The target was an SCP2 domain-containing protein from Nematocera: MALKSDPVFERIAKRLESIDPANRQVQQIYKFRIQQNGKVVKTWVLDLKAVKLTESDGPAEATLTMEDDIMFALGTGAMPAKEALAQDKLDVEGQVELIFLLEPFIASLKK

The starting design was an antibody Fv: VH: QVQLQQWGAGLLKPSETLSLTCAVYGGSSRDVSWSWIRQPPGKGLEWIGEIYDSGYTIYNPSLKSRVTMSVDTSKNQFSLKVSSVTAADTAVYFCARFNLRRSALDVWGKGTTVTVSS VL: QSVLTQPPSASGTPGQRVSISCSGSSSNIGANFVWWYQQLPGTAPKLLIFLDNKRPSGVPDRFSGSKSGTSASLAISGLRSEDEADYYCAADDDSTGAVVFGTGTKVTVL

Backbone model:
């Protein structure tokens, strides 16, 4: 099933192809659990240590759970992570500060 | 429910290093960070920086070159150092909790008066 | 750096409504939630309002907040003598990554 957030992950995958592994700013593993109507329908692992993105349910240092339209808003910069947290639209398991380290990487996708 | 108690030396000479510590009592640390704020006599509030339990920090750019924060999670404490102090660093220094779900500094210590002599 | 601008003072008689403005920019109030503090003389700030308009438990409902564009406002209805204090607004500033505070407003109860 095609999700509104799928293009965000396609842009991430493309951006990873151009990353210089020796010059990475973020070396963390993130899991994204994408929901529709409260049910997880797709899970992504963004492994910035190995510089790859997979559709899988693997381990991560921060696990982010949100609705599909919220993931789209986060990935396009329309909603900051701080706002999503404050409005209870984003749940983070693990080290919550890791989502702030990821924001510059996400912002770079627009270029 | 959450309480912050702070301590440190209150009188310094120019060029010395200010060192303050804040202890956290009575609460969970989920979705929070720990901050230092200062208030010069008769003036407003200036945010110094914040630290997470992981050691991740963000500093006010105007102070970044002189400021170091640290956390000791085994003691539930976090600390501030300000190097090379001058009279401009004279202020009441507060520790505080930033609550990510409220997007606000929601719990404050009582303050420590720091005076830098001439 | 950036500061949020407040009037230096405001006053009223008991029972009146007092409003305090807070003016910022697109990088702070325009992009982020506003919170407000009361600071009694010689004490630490106390959180009054968060997420633009919400009150913590224990804060009377006569304190209310609002936000429009790059400006915010704190209102105190039913003014009481114990409301005589300094009041500060605050927000994150995206351009610096820092918290910025308002210049402060001294409220006097006449």
């Amino acid at each position: 099933m095609a999700l509104k957030s799928d293009p965000v992950f396609e842009r991430i995958a493309k951006r990873l192809e151009s990353i210089d592994p020796a010059n990475r700013q973020v070396q963390q593993i993130y899991k994204f659990r994408i929901q529709q109507n409260g049910k997880v329908v797709k899970t992504w692992v963004l492994d910035l240590k190995a510089v790859k993105l997979t559709e899988s349910d693997g381990p991560a240092e921060a696990t982010l759970t949100m609705e599909d339209d919220i993931m789209f808003a986060l990935g396009t910069g329309a909603m900051p992570a701080k706002e999503a947290l404050a409005q209870d639209k984003l749940d983070v398991e693990g080290q919550v500060e890791l989502i702030f380290l990821l924001e510059p990487f996400i912002a770079s996708l627009k270029k | 429910q959450v309480q912050l108690q702070q301590w440190g030396a209150g009188l310094l000479k120019p060029s010395e290093t200010l060192s303050l510590t804040c202890a956290v009592y009575g609460g969970s640390s989920r979705d929070v960070s720990w901050s230092w704020i200062r208030q010069p006599p008769g003036k407003g509030l200036e945010w110094i920086g914040e630290i997470y339990d992981s050691g991740y920090t963000i500093y006010n750019p105007s102070l970044k070159s002189r400021v170091t924060m640290s956390v000791d999670t085994s003691k539930n404490q976090f600390s501030l150092k300000v190097s090379s102090v001058t009279a401009a660093d004279t202020a009441v220094y507060f520790c505080a909790r930033f609550n990510l779900r409220r997007s606000a500094l929601d719990v404050w210590g009582k303050g420590t008066t720091v005076t830098v002599s001439s | 750096q950036s500061v949020l601008t407040q009037p230096p003072s405001a006053s009223g008689t008991p029972g009146q409504r007092v409003s305090i403005s807070c003016s910022g920019s697109s990088s702070n109030i325009g992009a982020n939630f506003v919170w407000w503090y009361q600071q009694l003389p010689g004490t630490a700030p106390k959180l009054l309002i968060f997420l633009d308009n919400k009150r913590p438990s224990g804060v009377p409902d006569r304190f209310s907040g609002s936000k429009s564009g790059t400006s915010a406002s704190l209102a105190i209805s039913g003014l009481r003598s114990e409301d005589e204090a300094d009041y500060y607004c605050a927000a994150d500033d995206d351009s610096t990554g820092a918290v910025v505070f308002g210049t402060g407003t001294k409220v006097t109860v006449l």

The site combined helical target residues (K82, E83, L85, A86, V96, E97, F100 and L101), a short stretch of strand (D91, V92 and E93) and loop residues (D88, L90 and Q95). It offered hydrophobic patches among several acidic side chains and a lone lysine.

Binder residues are marked HC (heavy chain) or LC (light chain) and are numbered sequentially along each chain, not by an antibody scheme. All structures and outcomes here were predicted by a model, and none was measured in an experiment.

## Mutant 1: HC Y52V

HC Y52, in CDR-H2, lay against target V96 and E97 and was replaced by valine. The mutant ranked far worse than the starting design and was dropped. The model could no longer place the antibody with confidence. Valine is hydrophobic but short and branched, and it probably could not replace the broad, flat face of the tyrosine ring.

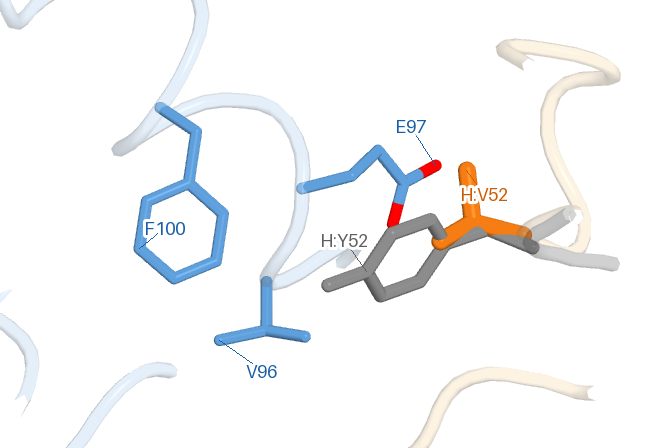
HC Y52V beside target V96, E97 and F100, with the old side chain in gray, the new one in orange and target residues in blue. Dashes in these pictures mark polar contacts in a single prediction; the text follows the consensus of the predictions, so the two can differ.

## Mutant 2: HC D53P

Proline replaced HC D53, a CDR-H2 residue with no lasting contact with the target. The modelled interface improved, and this became the best design so far. The proline made no steady contact either, but neighboring HC S54 now rested against target Q95, and LC N32 gained a hydrogen bond to target K82. Proline restricts the backbone, so it may have held the loop in a shape that suited the site.

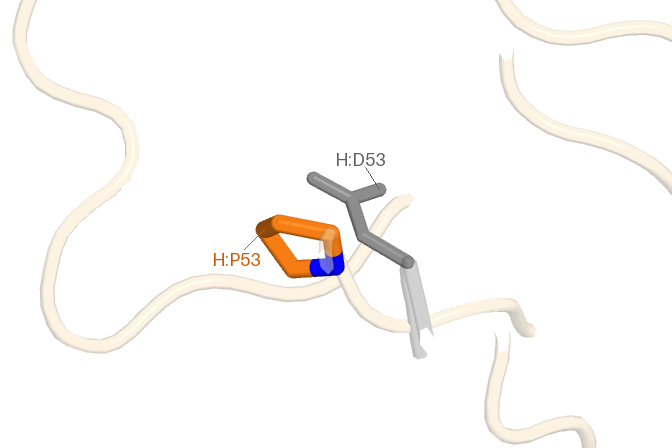
HC D53P, with no target residue near enough to be drawn.

## Mutant 3: LC F33N

LC F33, in CDR-L1, sat against target E83 and A86 and was changed to asparagine. The calculation strongly disfavored the substitution, so phenylalanine stayed. No reliable binding pose emerged. The small side chain of target A86 leaves room for a ring to lie close to the helix, and a shorter, polar amide is probably a poor cover for that surface.

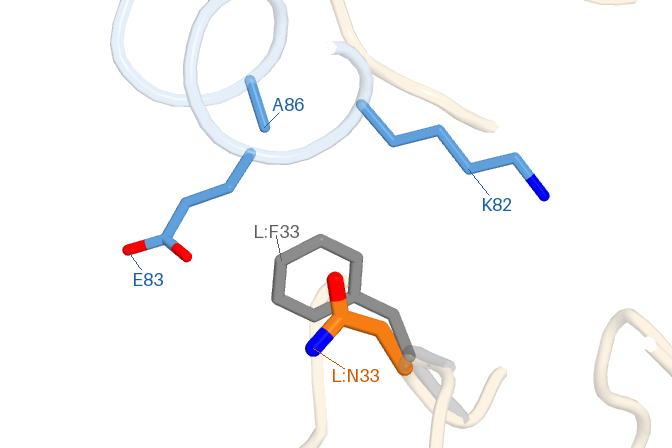
LC F33N laid onto the earlier design's pose, with target K82, E83 and A86.

## Mutant 4: HC R30S + LC D92S

Serine replaced two charged residues. HC R30, in CDR-H1, had formed a salt bridge with target D91 and a hydrogen bond to the backbone of target V92, while LC D92, in CDR-L3, had formed a salt bridge with target K82. The pair came out far behind the best design so far in the prediction and was discarded. The antibody's position became uncertain. Serine has neither the charge nor the reach to keep these salt bridges, although the cost of each substitution could not be separated.

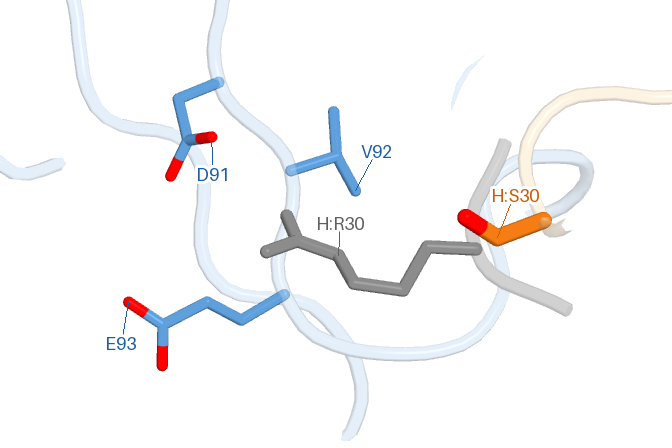
HC R30S with target D91, V92 and E93.

## Mutant 5: HC Y56V

Valine took the place of HC Y56, the CDR-H2 tyrosine that leaned on target E97 and L101. This was expected to reduce affinity sharply, and the tyrosine was kept. The model found no convincing arrangement of the complex. A tyrosine can span both a leucine and the aliphatic stem of a glutamate, whereas valine was likely too short to do so.

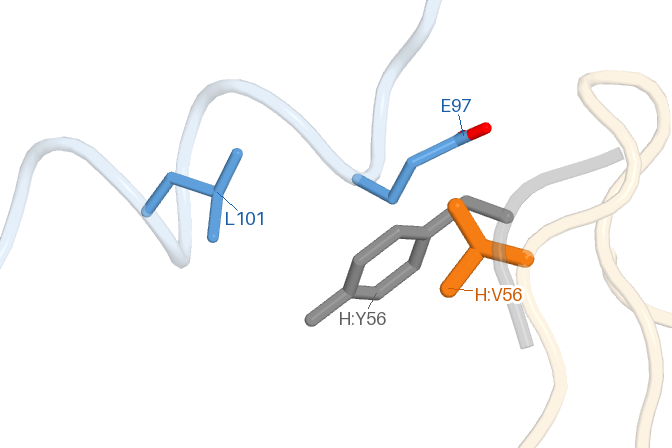
HC Y56V with target E97 and L101.

## Mutant 6: HC R30M + HC Y52K

HC R30, which had engaged target D91 and the V92 backbone, became methionine, and HC Y52, which had covered target V96 and E97, became lysine. The modelled interface deteriorated badly, and neither substitution was retained. There was no trustworthy pose to inspect. Methionine keeps much of arginine's length without its charged head. Lysine could in principle pair with target E97, but any such benefit apparently failed to offset the loss of the ring, the arginine or both.

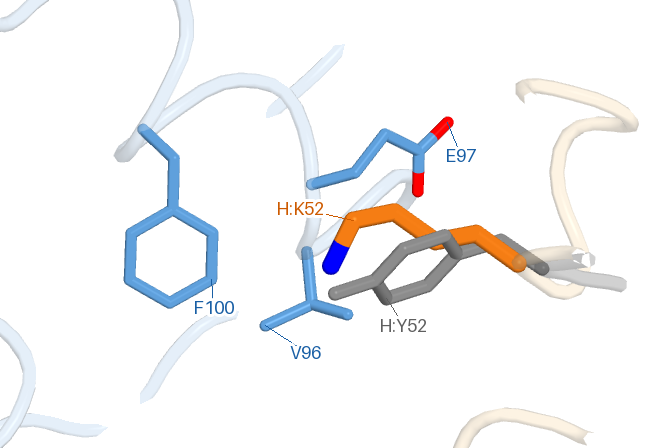
HC Y52K laid onto the earlier design's pose, with target V96, E97 and F100.

## Mutant 7: HC R101S + LC F33L

HC R101, in CDR-H3, had formed a salt bridge with target D88, lain along target L85 and hydrogen-bonded to the backbone of target L85 and L90. It was changed to serine, while LC F33, the ring against target E83 and A86, became leucine. This mutant ranked far worse than the best design so far and was set aside. Its docking was unresolved. Serine could hardly reproduce the arginine's network, and leucine lacks a flat aromatic face, so either substitution might have been responsible.

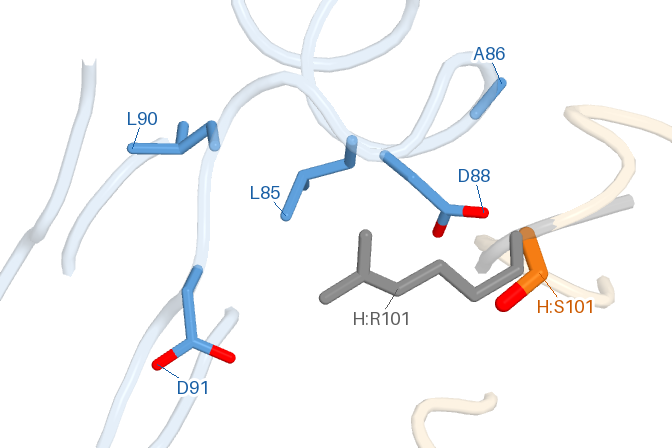
HC R101S with target L85, A86, D88, L90 and D91.

## Mutant 8: LC N32D + LC G97D

Aspartate replaced both LC N32, which had hydrogen-bonded to target K82 from CDR-L1, and LC G97, a CDR-L3 residue without a steady target contact. The calculation favored the pair, and both joined HC D53P in the best design so far. LC D32 now formed a salt bridge with target K82, as did the unchanged LC D94, while LC D97 had no consistent partner on the target. More negative charge around the lysine is a plausible explanation, but neither substitution was tested alone.

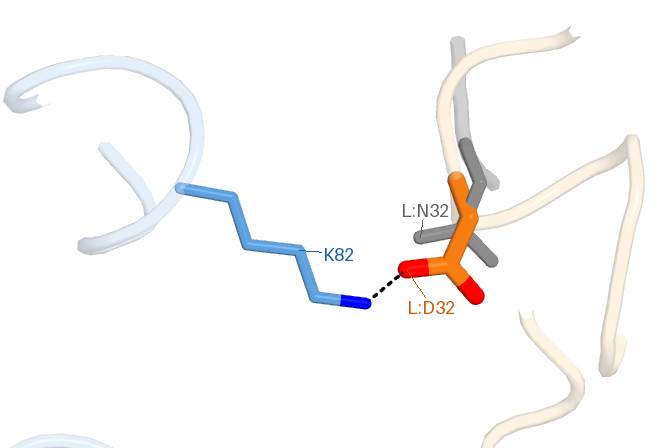
LC N32D with target K82.

## Mutant 9: HC S103A

HC S103, in CDR-H3, had no persistent contact with the target and was changed to alanine. In the prediction the mutant came out far behind, so serine remained. Alanine did not engage the target either, and the contacts do not explain the result. The hydroxyl may have helped to shape the loop that carries HC L100 and HC R101.

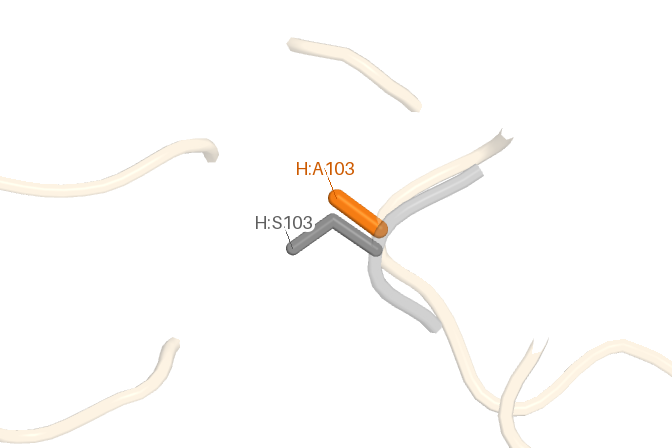
HC S103A, with no target residue close enough to be shown.

## Mutant 10: LC D32N + LC L51R

LC D32, in its salt bridge with target K82, was returned to asparagine, and LC L51, which touched target A86 from CDR-L2, became arginine. A large loss of affinity was predicted, and the best design so far was unchanged. The model did not settle on a pose. The reversion removed a charge beside the lysine, and the arginine put a long, charged side chain at a small hydrophobic contact. Earlier designs had docked with LC N32, which casts more suspicion on the arginine without isolating it.

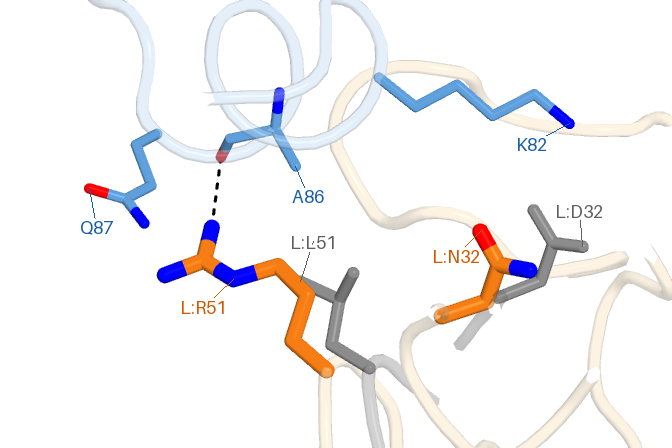
LC D32N + LC L51R with target K82, A86 and Q87.

## Mutant 11: HC R101M

Methionine replaced HC R101, the partner of target D88, the L85 side chain and the L85 and L90 backbone. The substitution was heavily disfavored by the calculation and was not kept. The complex could not be modelled with confidence. Methionine might still lie along target L85, but it can neither form the salt bridge nor donate hydrogen bonds, which suggests that the guanidinium group mattered here.

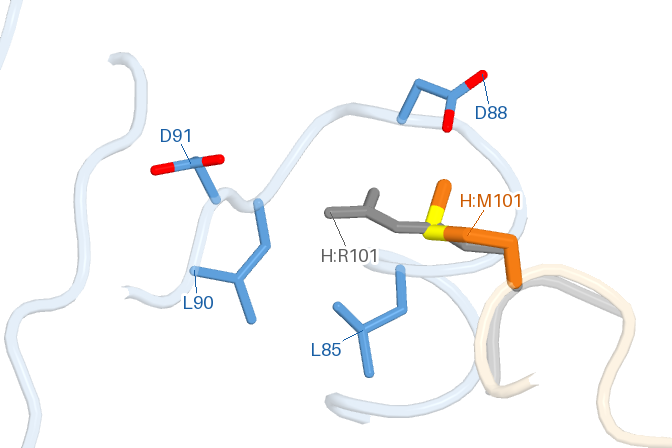
HC R101M laid onto the earlier design's pose, with target L85, D88, L90 and D91.

## Mutant 12: HC F98K

HC F98, near the start of CDR-H3, made no regular contact with the target and was replaced by lysine. The mutant ranked better and became the best design so far. The lysine found no steady target partner, and HC L100 lost its contact with target F100, so the contacts do not account for the gain. A shift in the loop, or extra positive charge near a largely acidic site, may have contributed.

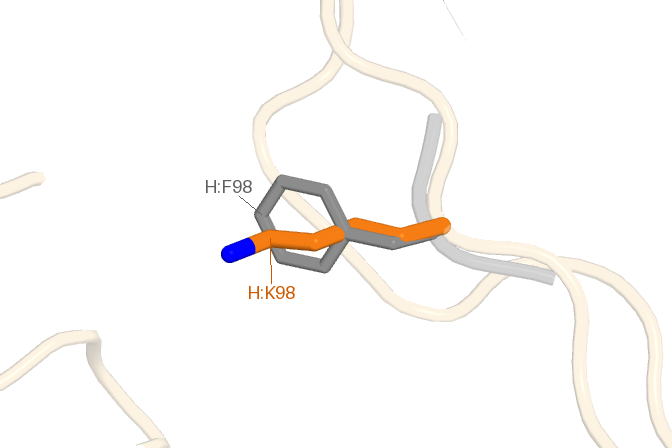
HC F98K, with no target residue within drawing range.

## Mutant 13: HC Y52M

HC Y52, still against target V96 and E97, was changed to methionine. The modelled interface deteriorated severely, and tyrosine stayed in place. No dependable pose was found. A long, flexible hydrophobic side chain had now failed as valine had, suggesting that the position needed the ring itself, and perhaps its hydroxyl.

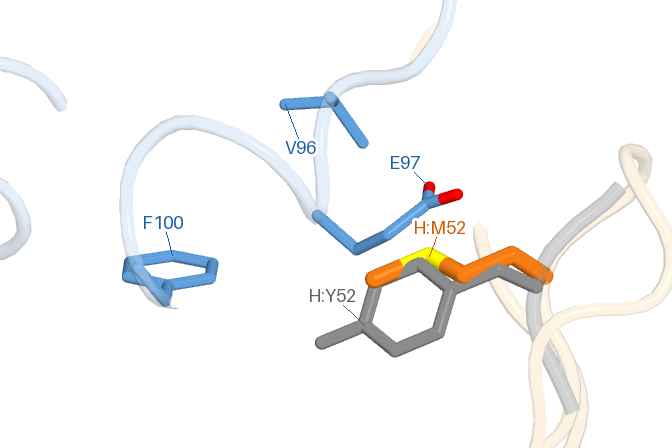
HC Y52M laid onto the earlier design's pose, with target V96, E97 and F100.

## Mutant 14: HC R101L

Leucine was substituted for HC R101, which had reached target L85, D88 and L90. This mutant ranked far below the best design so far and was dropped. Its placement on the target was uncertain. Like methionine, leucine offers only nonpolar contact, which supports the inference that this part of the target called for a long, positively charged hydrogen-bond donor.

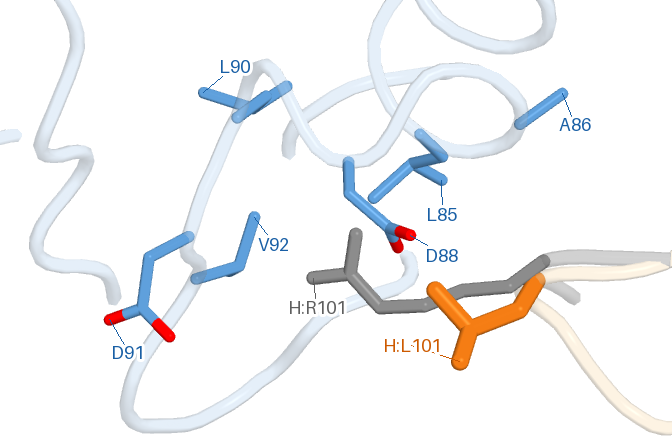
HC R101L laid onto the earlier design's pose, with target L85, A86, D88, L90, D91 and V92.

## Mutant 15: HC R30H

Histidine replaced HC R30, which had paired with target D91 and bonded to the backbone of target V92. The substitution was expected to reduce affinity greatly, so arginine was retained. The histidine made no lasting contact with the target. Being shorter and mostly uncharged at neutral pH, it probably could not hold the strand as arginine had. Unlike the earlier paired substitutions, this one showed that losing HC R30 alone could be costly.

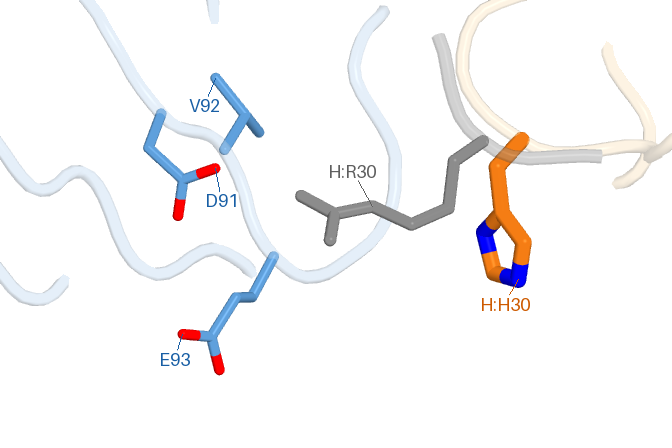
HC R30H with target D91, V92 and E93.

## The final design

The best design overall was mutant 12, carrying HC D53P + HC F98K + LC N32D + LC G97D: VH: QVQLQQWGAGLLKPSETLSLTCAVYGGSSRDVSWSWIRQPPGKGLEWIGEIYPSGYTIYNPSLKSRVTMSVDTSKNQFSLKVSSVTAADTAVYFCARKNLRRSALDVWGKGTTVTVSS VL: QSVLTQPPSASGTPGQRVSISCSGSSSNIGADFVWWYQQLPGTAPKLLIFLDNKRPSGVPDRFSGSKSGTSASLAISGLRSEDEADYYCAADDDSTDAVVFGTGTKVTVL

It ranked far better than the starting design, and its interface was predicted with confidence. Of the substituted residues, only LC D32 touched the target consistently. The salt bridge from LC D94 seen in mutant 8 was not among the final contacts.

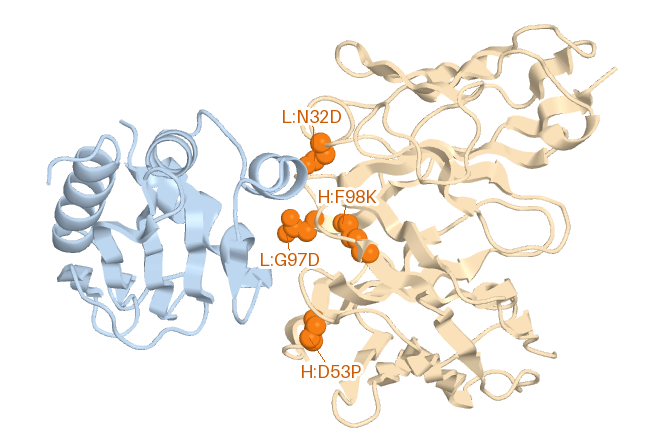
The final complex, with the target in pale blue, the binder in pale orange and the side chains that differ from the start as orange spheres.

## What the target wants from a binder

The predictions favored arginine at HC 30, against target D91 and the V92 backbone, and at HC 101, against target L85, D88 and L90. At both positions a long side chain combined a salt bridge with backbone hydrogen bonding. Target K82 was best met by acidic side chains, LC D32 and LC D92.

On the helices, the predictions favored aromatic rings: HC Y52 on target V96 and E97, HC Y56 on target E97 and L101, and LC F33 on target K82, E83 and A86. Around them, HC L100 and LC L51 made nonpolar contacts with target V96 and A86 respectively, and HC S54 touched target Q95 and hydrogen-bonded to target E97.

The substitutions to avoid, by these calculations, were those that traded the rings for aliphatic or polar side chains, replaced either arginine with a neutral residue, or removed the hydroxyl of HC S103. Arginine at LC 51 was also suspect. The designs that came out ahead kept the aromatic and arginine contacts, and either added negative charge to the light chain loops facing target K82 or changed loop residues just outside the interface, as with HC P53 and HC K98.